# A nanobody interface with an enterococcal LexA-type protein

The target is a LexA repressor DNA-binding domain-containing protein from Enterococcus.

Target sequence: MPRKDRILLFIDEYMQAQGCAPTIREICANEEIKTTSLVYRHLLRLEKRGLIYRAYRFKSRSVRFTDEGKVYVKALRQALLADEKQTHANEE

Starting nanobody, numbered sequentially along the chain: QLQLVESGGGLVQAGGSMRLSCAASRNIGKDILGWHRQAPGKQRELVAKIYSRLPSYADSVKGRFTISRDNTKNTVYLQMNSLKVEDTAVYYCAAYVFPEDRYYWGQGTQVTVSS

Predicted complex (target, then binder):
Amino acid sequence: MPRKDRILLFIDEYMQAQGCAPTIREICANEEIKTTSLVYRHLLRLEKRGLIYRAYRFKSRSVRFTDEGKVYVKALRQALLADEKQTHANEE
Amino acid sequence: QLQLVESGGGLVQAGGSMRLSCAASRNIGKDILGWHRQAPGKQRELVAKIYSRLPSYADSVKGRFTISRDNTKNTVYLQMNSLKVEDTAVYYCAAYVFPEDRYYWGQGTQVTVSS
């Protein structure tokens, strides 16, 4: 799975679990990226693609999904859940 | 502070299956949980991790290993199928705790895959 898609899935899951957007450092932790600049560049590209936006300039936890971004990440989650079902077939 | 205790390791034949468990001393629902492994003479590597319902896997284990968790038991699991001799390593449970910005590690459990 491309890193940009993992970042979107993480942002969505973090928002559902914690009630706010993740910080850039928290995204770094999930992606195992040592520098915030790499994550920041991914976020800029995702914003340019119209999938996310920044609600507040110079504030942490400012990432939000656009309407297009919500549709995109839902499709990613459905694809991930389908793969998870397949790998869980032999559990228990 | 968070304590992690692994169990379930041991000896298994190639092609076999094994399930590792990691019991946490508190609720882990908001943490990133994972399994890492270290073979002799090699660096520790990520095997699998899970945040909430979002799993991720190293390419070398995709389709063979499954990470899962049971928040009611504060436990994370690694189901390992189609085991290879190359999977022989000490397996470590890890948790990343967001407010603390740090990892907690278990003691490790040995997994040995015989041909």
């Amino acid at each position: 799975m491309p890193r940009k898609d993992r970042i979107l899935l993480f942002i969505d899951e973090y928002m559902q679990a914690q009630g706010c957007a993740p910080t850039i450092r928290e995204i770094c932790a999930n992606e195992e990226i040592k520098t915030t600049s790499l994550v920041y560049r991914h976020l800029l590209r995702l914003e340019k693609r119209g999938l996310i936006y920044r609600a507040y300039r110079f504030k942490s936890r400012s990432v939000r999904f656009t309407d297009e971004g919500k549709v995109y990440v839902k499709a990613l989650r459905q694809a991930l859940l389908a793969d998870e079902k397949q790998t869980h077939a032999n559990e228990e | 502070q968070l304590q992690l205790v692994e169990s379930g390791g041991g000896l298994v034949q190639a092609g076999g299956s094994m399930r590792l468990s990691c019991a946490a001393s508190r609720n882990i629902g908001k943490d990133i949980l994972g399994w890492h492994r270290q073979a002799p003479g090699k660096q520790r590597e990520l095997v699998a991790k899970i945040y909430s319902r979002l799993p991720s896997y190293a390419d070398s284990v995709k389709g063979r290993f499954t990470i899962s968790r049971d928040n009611t038991k504060n436990t994370v699991y690694l189901q390992m199928n189609s085991l290879k001799v190359e999977d022989t390593a000490v397996y470590y449970c890890a948790a990343y705790v967001f407010p603390e910005d740090r990892y907690y590690w278990g003691q490790g459990t040995q997994v040995t895959v015989s041909s």

All structures and outcomes here come from computed predictions, and no affinity has been measured.

## The CDR2 loop

The first mutant changes nanobody Tyr51 to Arg and Pro55 to Lys, and is expected to be a much weaker binder than the starting design, the initial reference. Tyr51 lies against target Phe10, Glu13 and Tyr14 and hydrogen-bonds to Gln18, while Pro55 only grazes target Glu84. The mutant has no reliable modelled placement, perhaps because arginine cannot replace the ring's packing.

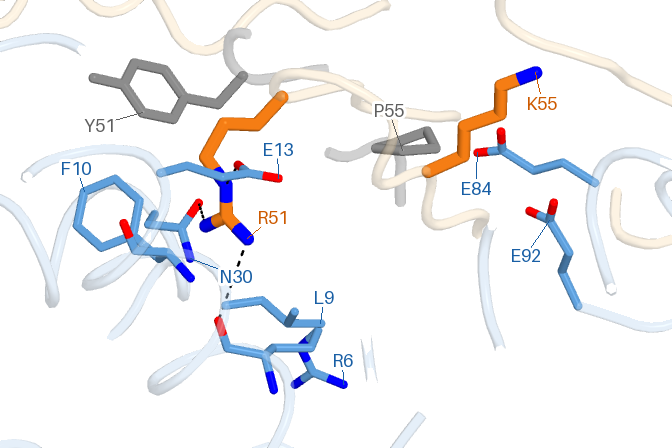
Tyr51 to Arg and Pro55 to Lys near target Phe10, Glu13 and Glu84, with old side chains gray, new ones orange and target residues blue. Only one of the repeated predictions is pictured each time, with dashes for its possible hydrogen bonds; some don't hold up in repeat predictions, and the text doesn't count them.

Swapping Leu54 to Tyr and Tyr103 to Ile also gives a far weaker predicted binder. Leu54 rests on target Leu9 and Phe10, whereas Tyr103 just reaches target Ala29 and Glu32. A larger, more polar group may fit the leucine's site poorly, but the new pose is too uncertain to tell.

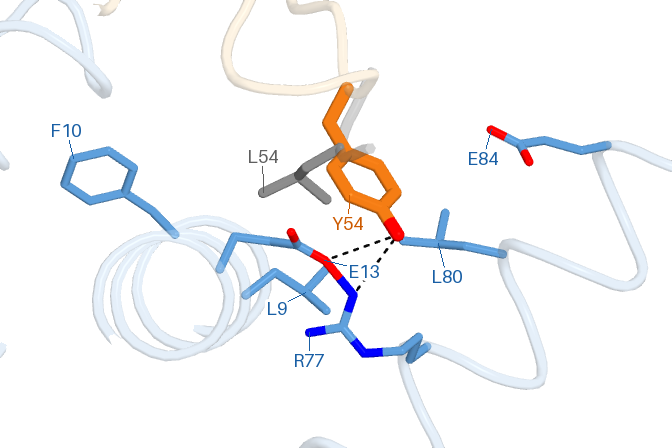
Leu54 to Tyr beside target Leu9, Phe10 and Glu13.

With Ser52 to Phe and Arg53 to Tyr, a weaker binder is expected. Both original residues hydrogen-bond to target Glu13, and Arg53 adds a salt bridge to it and a hydrogen bond to target Gln16. The aromatic pair probably suits this polar patch less well, although its contacts cannot be assigned.

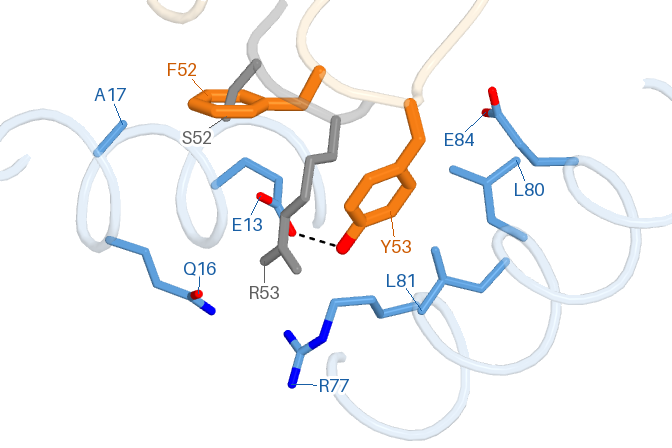
Ser52 to Phe and Arg53 to Tyr near target Glu13, Gln16 and Arg77.

Leu33 to Val with Ser52 to Gly yields a stronger predicted binder, which becomes the reference. Position 33 has no steady target contact before or after, and glycine gives up the hydrogen bond to target Glu13. Nanobody Lys30 gains a backbone hydrogen bond to target Gln18, so the loops may settle differently, but the swapped residues' contacts do not explain the gain.

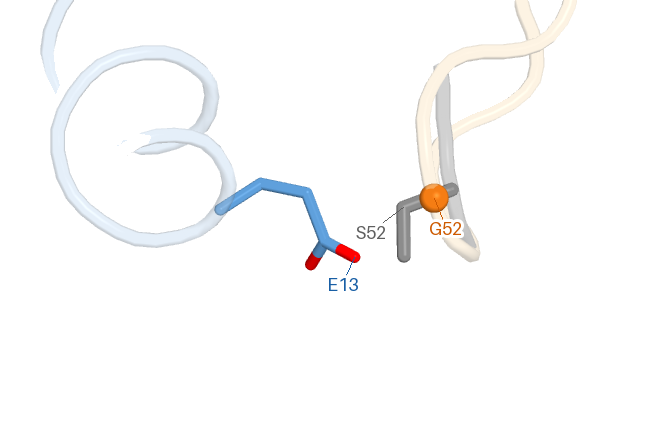
Ser52 to Gly beside target Glu13.

Returning Gly52 to Ser while changing Tyr103 to Trp is expected to strengthen binding again, and both swaps enter the reference. Serine recovers its hydrogen bond and packing with target Glu13, and Trp103 brushes target Ala29 and Glu32. Nanobody His36 now hydrogen-bonds to and packs against Glu32, while nanobody Lys49 loses its salt bridge there and Lys30 loses its bond to target Gln18. Neither swap can take sole credit.

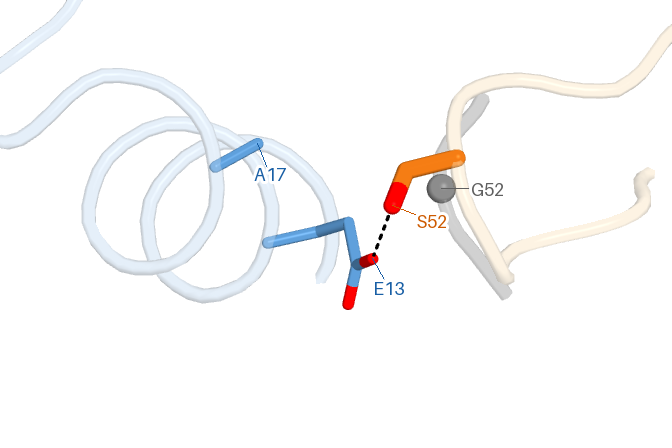
Gly52 to Ser near target Glu13 and Ala17.

## The aromatic centre and its rim

The mutant with Tyr96 to Glu and Phe98 to Gln is expected to bind far more weakly. In the reference, these CDR3 rings cover target side chains: Tyr96 meets Ala29, and Phe98 meets Phe10, Tyr14 and Glu26. No dependable pose emerges, plausibly because the polar replacements offer too little nonpolar surface.

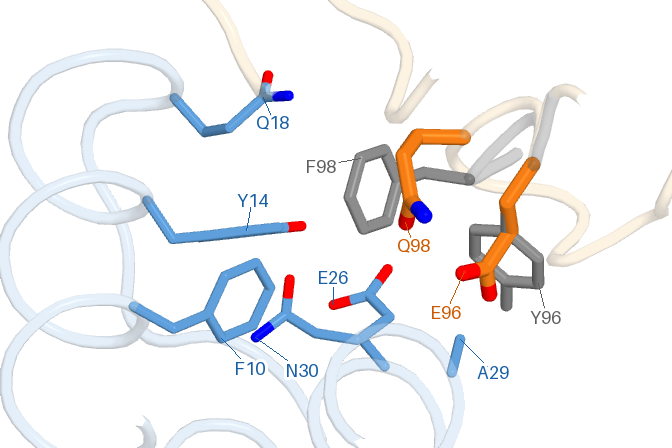
Tyr96 to Glu and Phe98 to Gln, laid onto the reference pose, near target Phe10, Tyr14, Glu26 and Ala29.

Changing Lys30 to Ile and Tyr51 to Gly makes a much weaker predicted binder. The nanobody adopts a different pose, in which Ile30 lies on target Glu13, Tyr14, Ala17 and Gln18, and Gly51 merely skims target Asn30. Isoleucine makes more contact than the lysine did, but apparently cannot compensate for the missing ring.

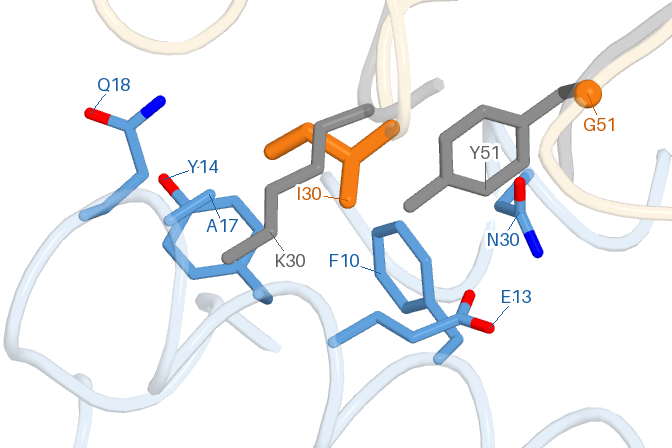
Lys30 to Ile and Tyr51 to Gly near target Tyr14, Gln18 and Asn30, with the old binder laid onto the new pose.

Tyr51 to Ile with Asp101 to Tyr lowers predicted binding sharply. The swaps remove both the ring that meets target Phe10 and Tyr14 and the carboxylate that pairs with target Arg25. Either loss could explain why the mutant cannot be placed with confidence.

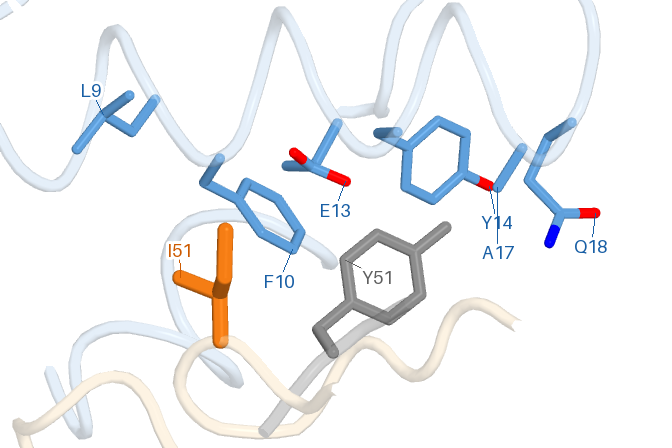
Tyr51 to Ile near target Phe10, Glu13, Tyr14 and Gln18.

Pairing Ile32 to Leu with Phe98 to Tyr is expected to give a much weaker binder. Tyr98 keeps the phenylalanine's partners, but Leu32 only grazes target Asn30, where isoleucine packed, and nanobody His36 loses its hold on target Glu32. Altered branching, the added hydroxyl or both may disturb a close fit.

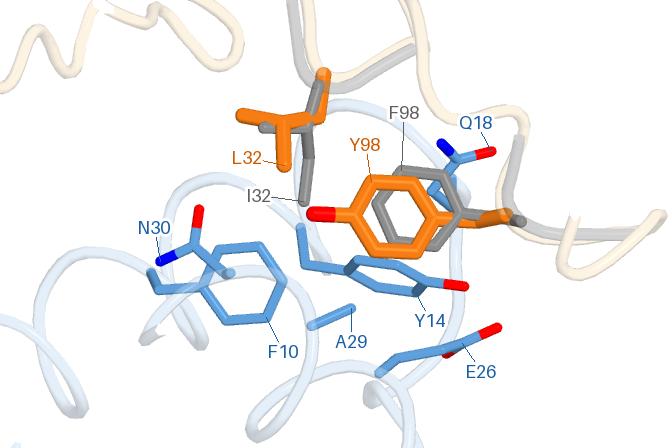
Ile32 to Leu and Phe98 to Tyr near target Phe10, Tyr14, Glu26 and Asn30.

Pro55 to Ile with Pro99 to Arg is expected to give a stronger binder, and this mutant becomes the reference. Position 55 still only brushes target Glu84, and position 99 still lacks a steady contact. Elsewhere, nanobody Lys49 trades packing for a further hydrogen bond with target Asn30, and nanobody Arg53 gains packing against target Glu13. Replacing the prolines may help indirectly, by letting the loops adjust.

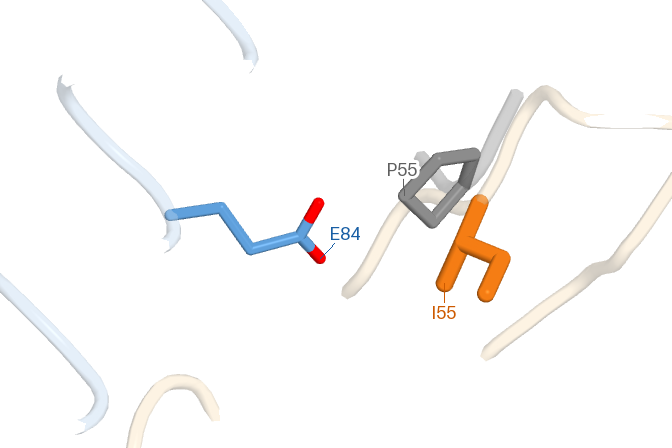
Pro55 to Ile beside target Glu84.

For Lys30 to Thr with Ile32 to Phe, the prediction is a far weaker binder. Lys30 has little contact to lose, but Ile32 sits against target Ala29 and Asn30. A phenyl ring may crowd that spot, though there is no trustworthy pose to confirm it.

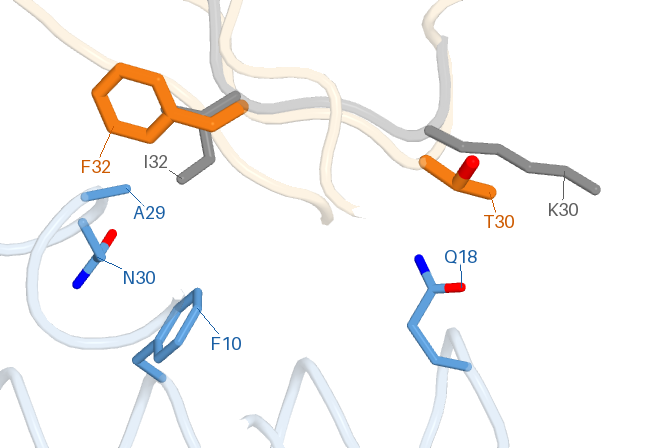
Lys30 to Thr and Ile32 to Phe near target Gln18, Ala29 and Asn30.

Swapping Tyr51 to Pro and Phe98 to Ile greatly weakens predicted binding. Both rings that meet target Phe10 and Tyr14 are gone, and the docking becomes uncertain. Lost aromatic packing is a likely cause, and proline may also distort CDR2.

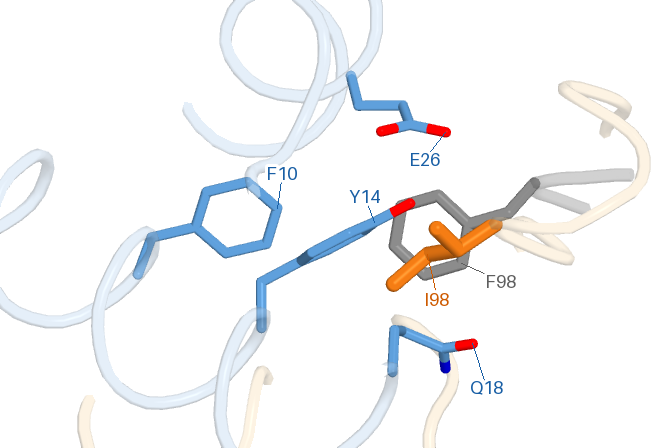
Phe98 to Ile near target Phe10, Tyr14 and Glu26.

## Around target Glu13 and Ala29

A mutant carrying Ser52 to Gly and Tyr96 to Lys is expected to be a much weaker binder. Lys96 still lies on target Ala29, but glycine drops the hydrogen bond to target Glu13, and nanobody His36 disengages from target Glu32. Since Gly52 appeared in an earlier improvement, suspicion falls more on the loss of Tyr96.

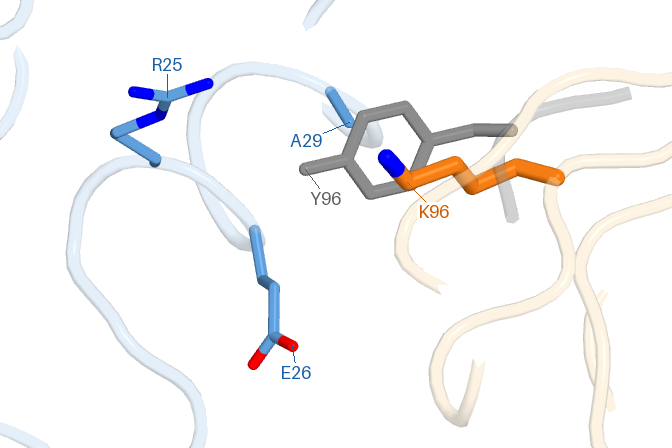
Tyr96 to Lys near target Arg25, Glu26 and Ala29.

Arg53 to Lys with Tyr57 to Ala leaves predicted binding about the same, so the reference stays. Lys53 retains the backbone hydrogen bond and packing with target Glu13, but lacks the salt bridge and the bond to target Gln16. It also avoids arginine's closeness to the like charge of target Arg77, which may offset those losses. Position 57 makes no steady contact in either form.

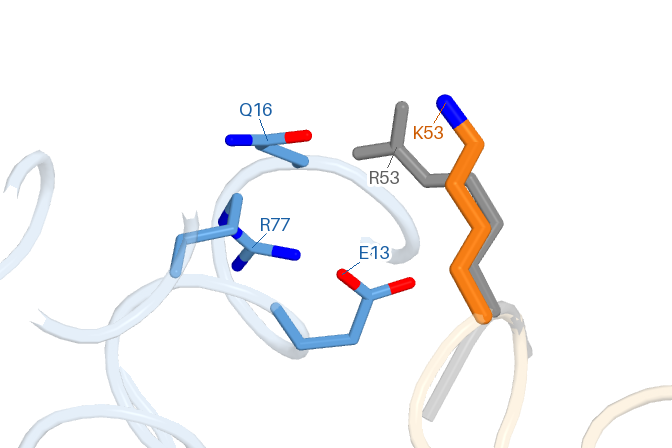
Arg53 to Lys near target Glu13, Gln16 and Arg77.

With Ser52 to His and Ile55 to Lys, expected binding is again essentially unchanged, and neither swap is kept. Histidine loses the hydrogen bond to target Glu13 but packs against both Glu13 and Ala17, possibly an even trade. Lys55, like isoleucine, makes only glancing contact with target Glu84.

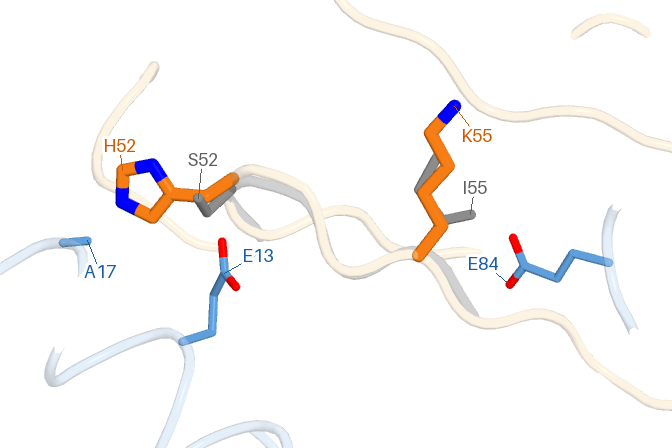
Ser52 to His and Ile55 to Lys near target Glu13, Ala17 and Glu84.

Combining Ile32 to Leu with Ser52 to Lys produces a far weaker predicted binder. Leu32 still meets target Ala29 and Asn30, Lys52 exchanges the serine's hydrogen bond for contact with target Ala17, and nanobody Tyr51 gains a bond to target Gln18. These contacts do not explain so large a drop, though both mutants containing Leu32 fare badly.

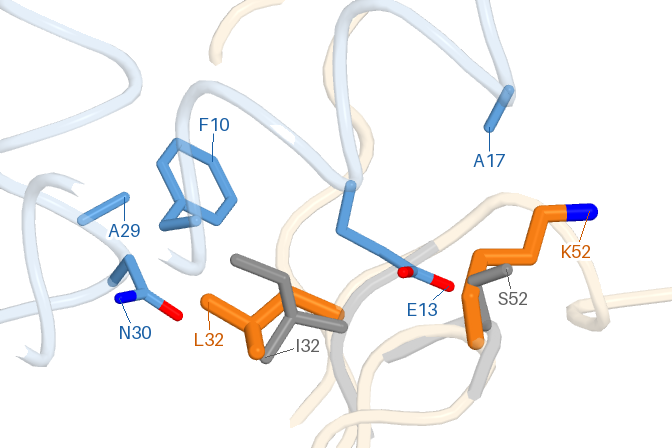
Ile32 to Leu and Ser52 to Lys near target Glu13, Ala17, Ala29 and Asn30.

After swapping Leu54 to His and Trp103 to Ser, the nanobody is expected to bind much more weakly. In the reference, Leu54 rests against target Leu9 and Glu13, and Trp103 against target Ala29 and Glu32. The more polar replacements probably sacrifice this packing, but their placement is unresolved.

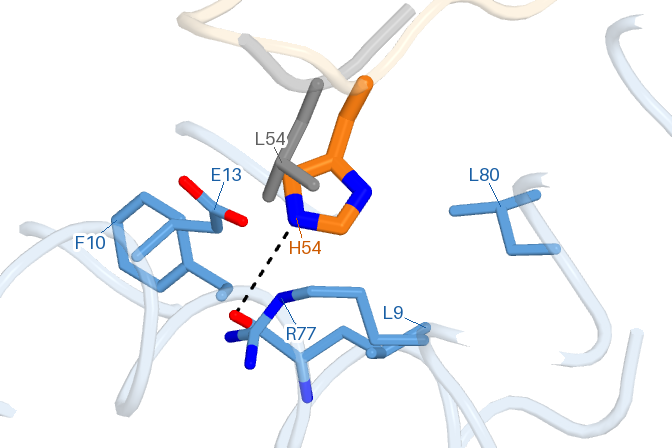
Leu54 to His near target Leu9, Phe10 and Glu13.

Arg53 to Lys with Tyr96 to Ile is predicted to make a much weaker binder. Lys53 again forgoes the salt bridge to target Glu13 and the bond to Gln16. Ile96 keeps contact with target Ala29, but nanobody Trp103 no longer packs there. Because Lys53 was tolerated in another pairing, the missing tyrosine is the likelier cause.

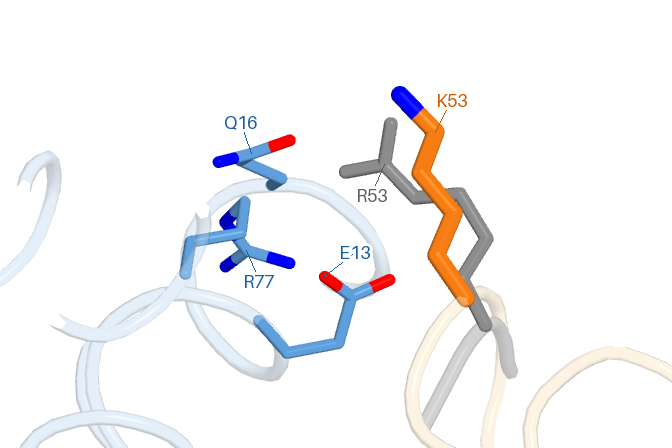
Arg53 to Lys beside target Glu13, Gln16 and Arg77.

## The interface as a whole

The best design carries Leu33 to Val, Pro55 to Ile, Pro99 to Arg and Tyr103 to Trp, and is expected to be a far stronger binder than the starting nanobody.

Final sequence: QLQLVESGGGLVQAGGSMRLSCAASRNIGKDIVGWHRQAPGKQRELVAKIYSRLISYADSVKGRFTISRDNTKNTVYLQMNSLKVEDTAVYYCAAYVFREDRWYWGQGTQVTVSS

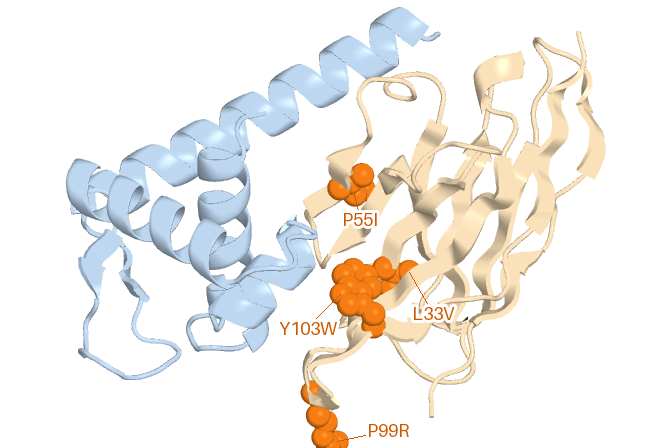
The final complex, with the target pale blue, the binder pale orange and side chains that differ from the start as orange spheres.

The predictions favor an aromatic centre, with nanobody Tyr51 and Phe98 on target Phe10 and Tyr14. Around it, they favor nanobody Tyr96, Trp103 and the β-branched Ile32 against target Ala29, and the aliphatic Leu54 against target Leu9.

Polar nanobody side chains complete the modelled fit: Ser52 and Arg53 at target Glu13, Lys49 at target Asn30, His36 at target Glu32, and Asp101 at target Arg25. Positions 52 and 53 allow some latitude, with Gly52, His52 and Lys53 each tolerated in one pairing. Replacing the prolines at 55 and 99 together is also favored, despite their scant contact.

Because the swaps come in pairs, preferences at single positions remain inferences. Within that limit, the predictions argue against removing the rings at 51, 96 or 98, reshaping Ile32, or putting a polar ring in place of Leu54.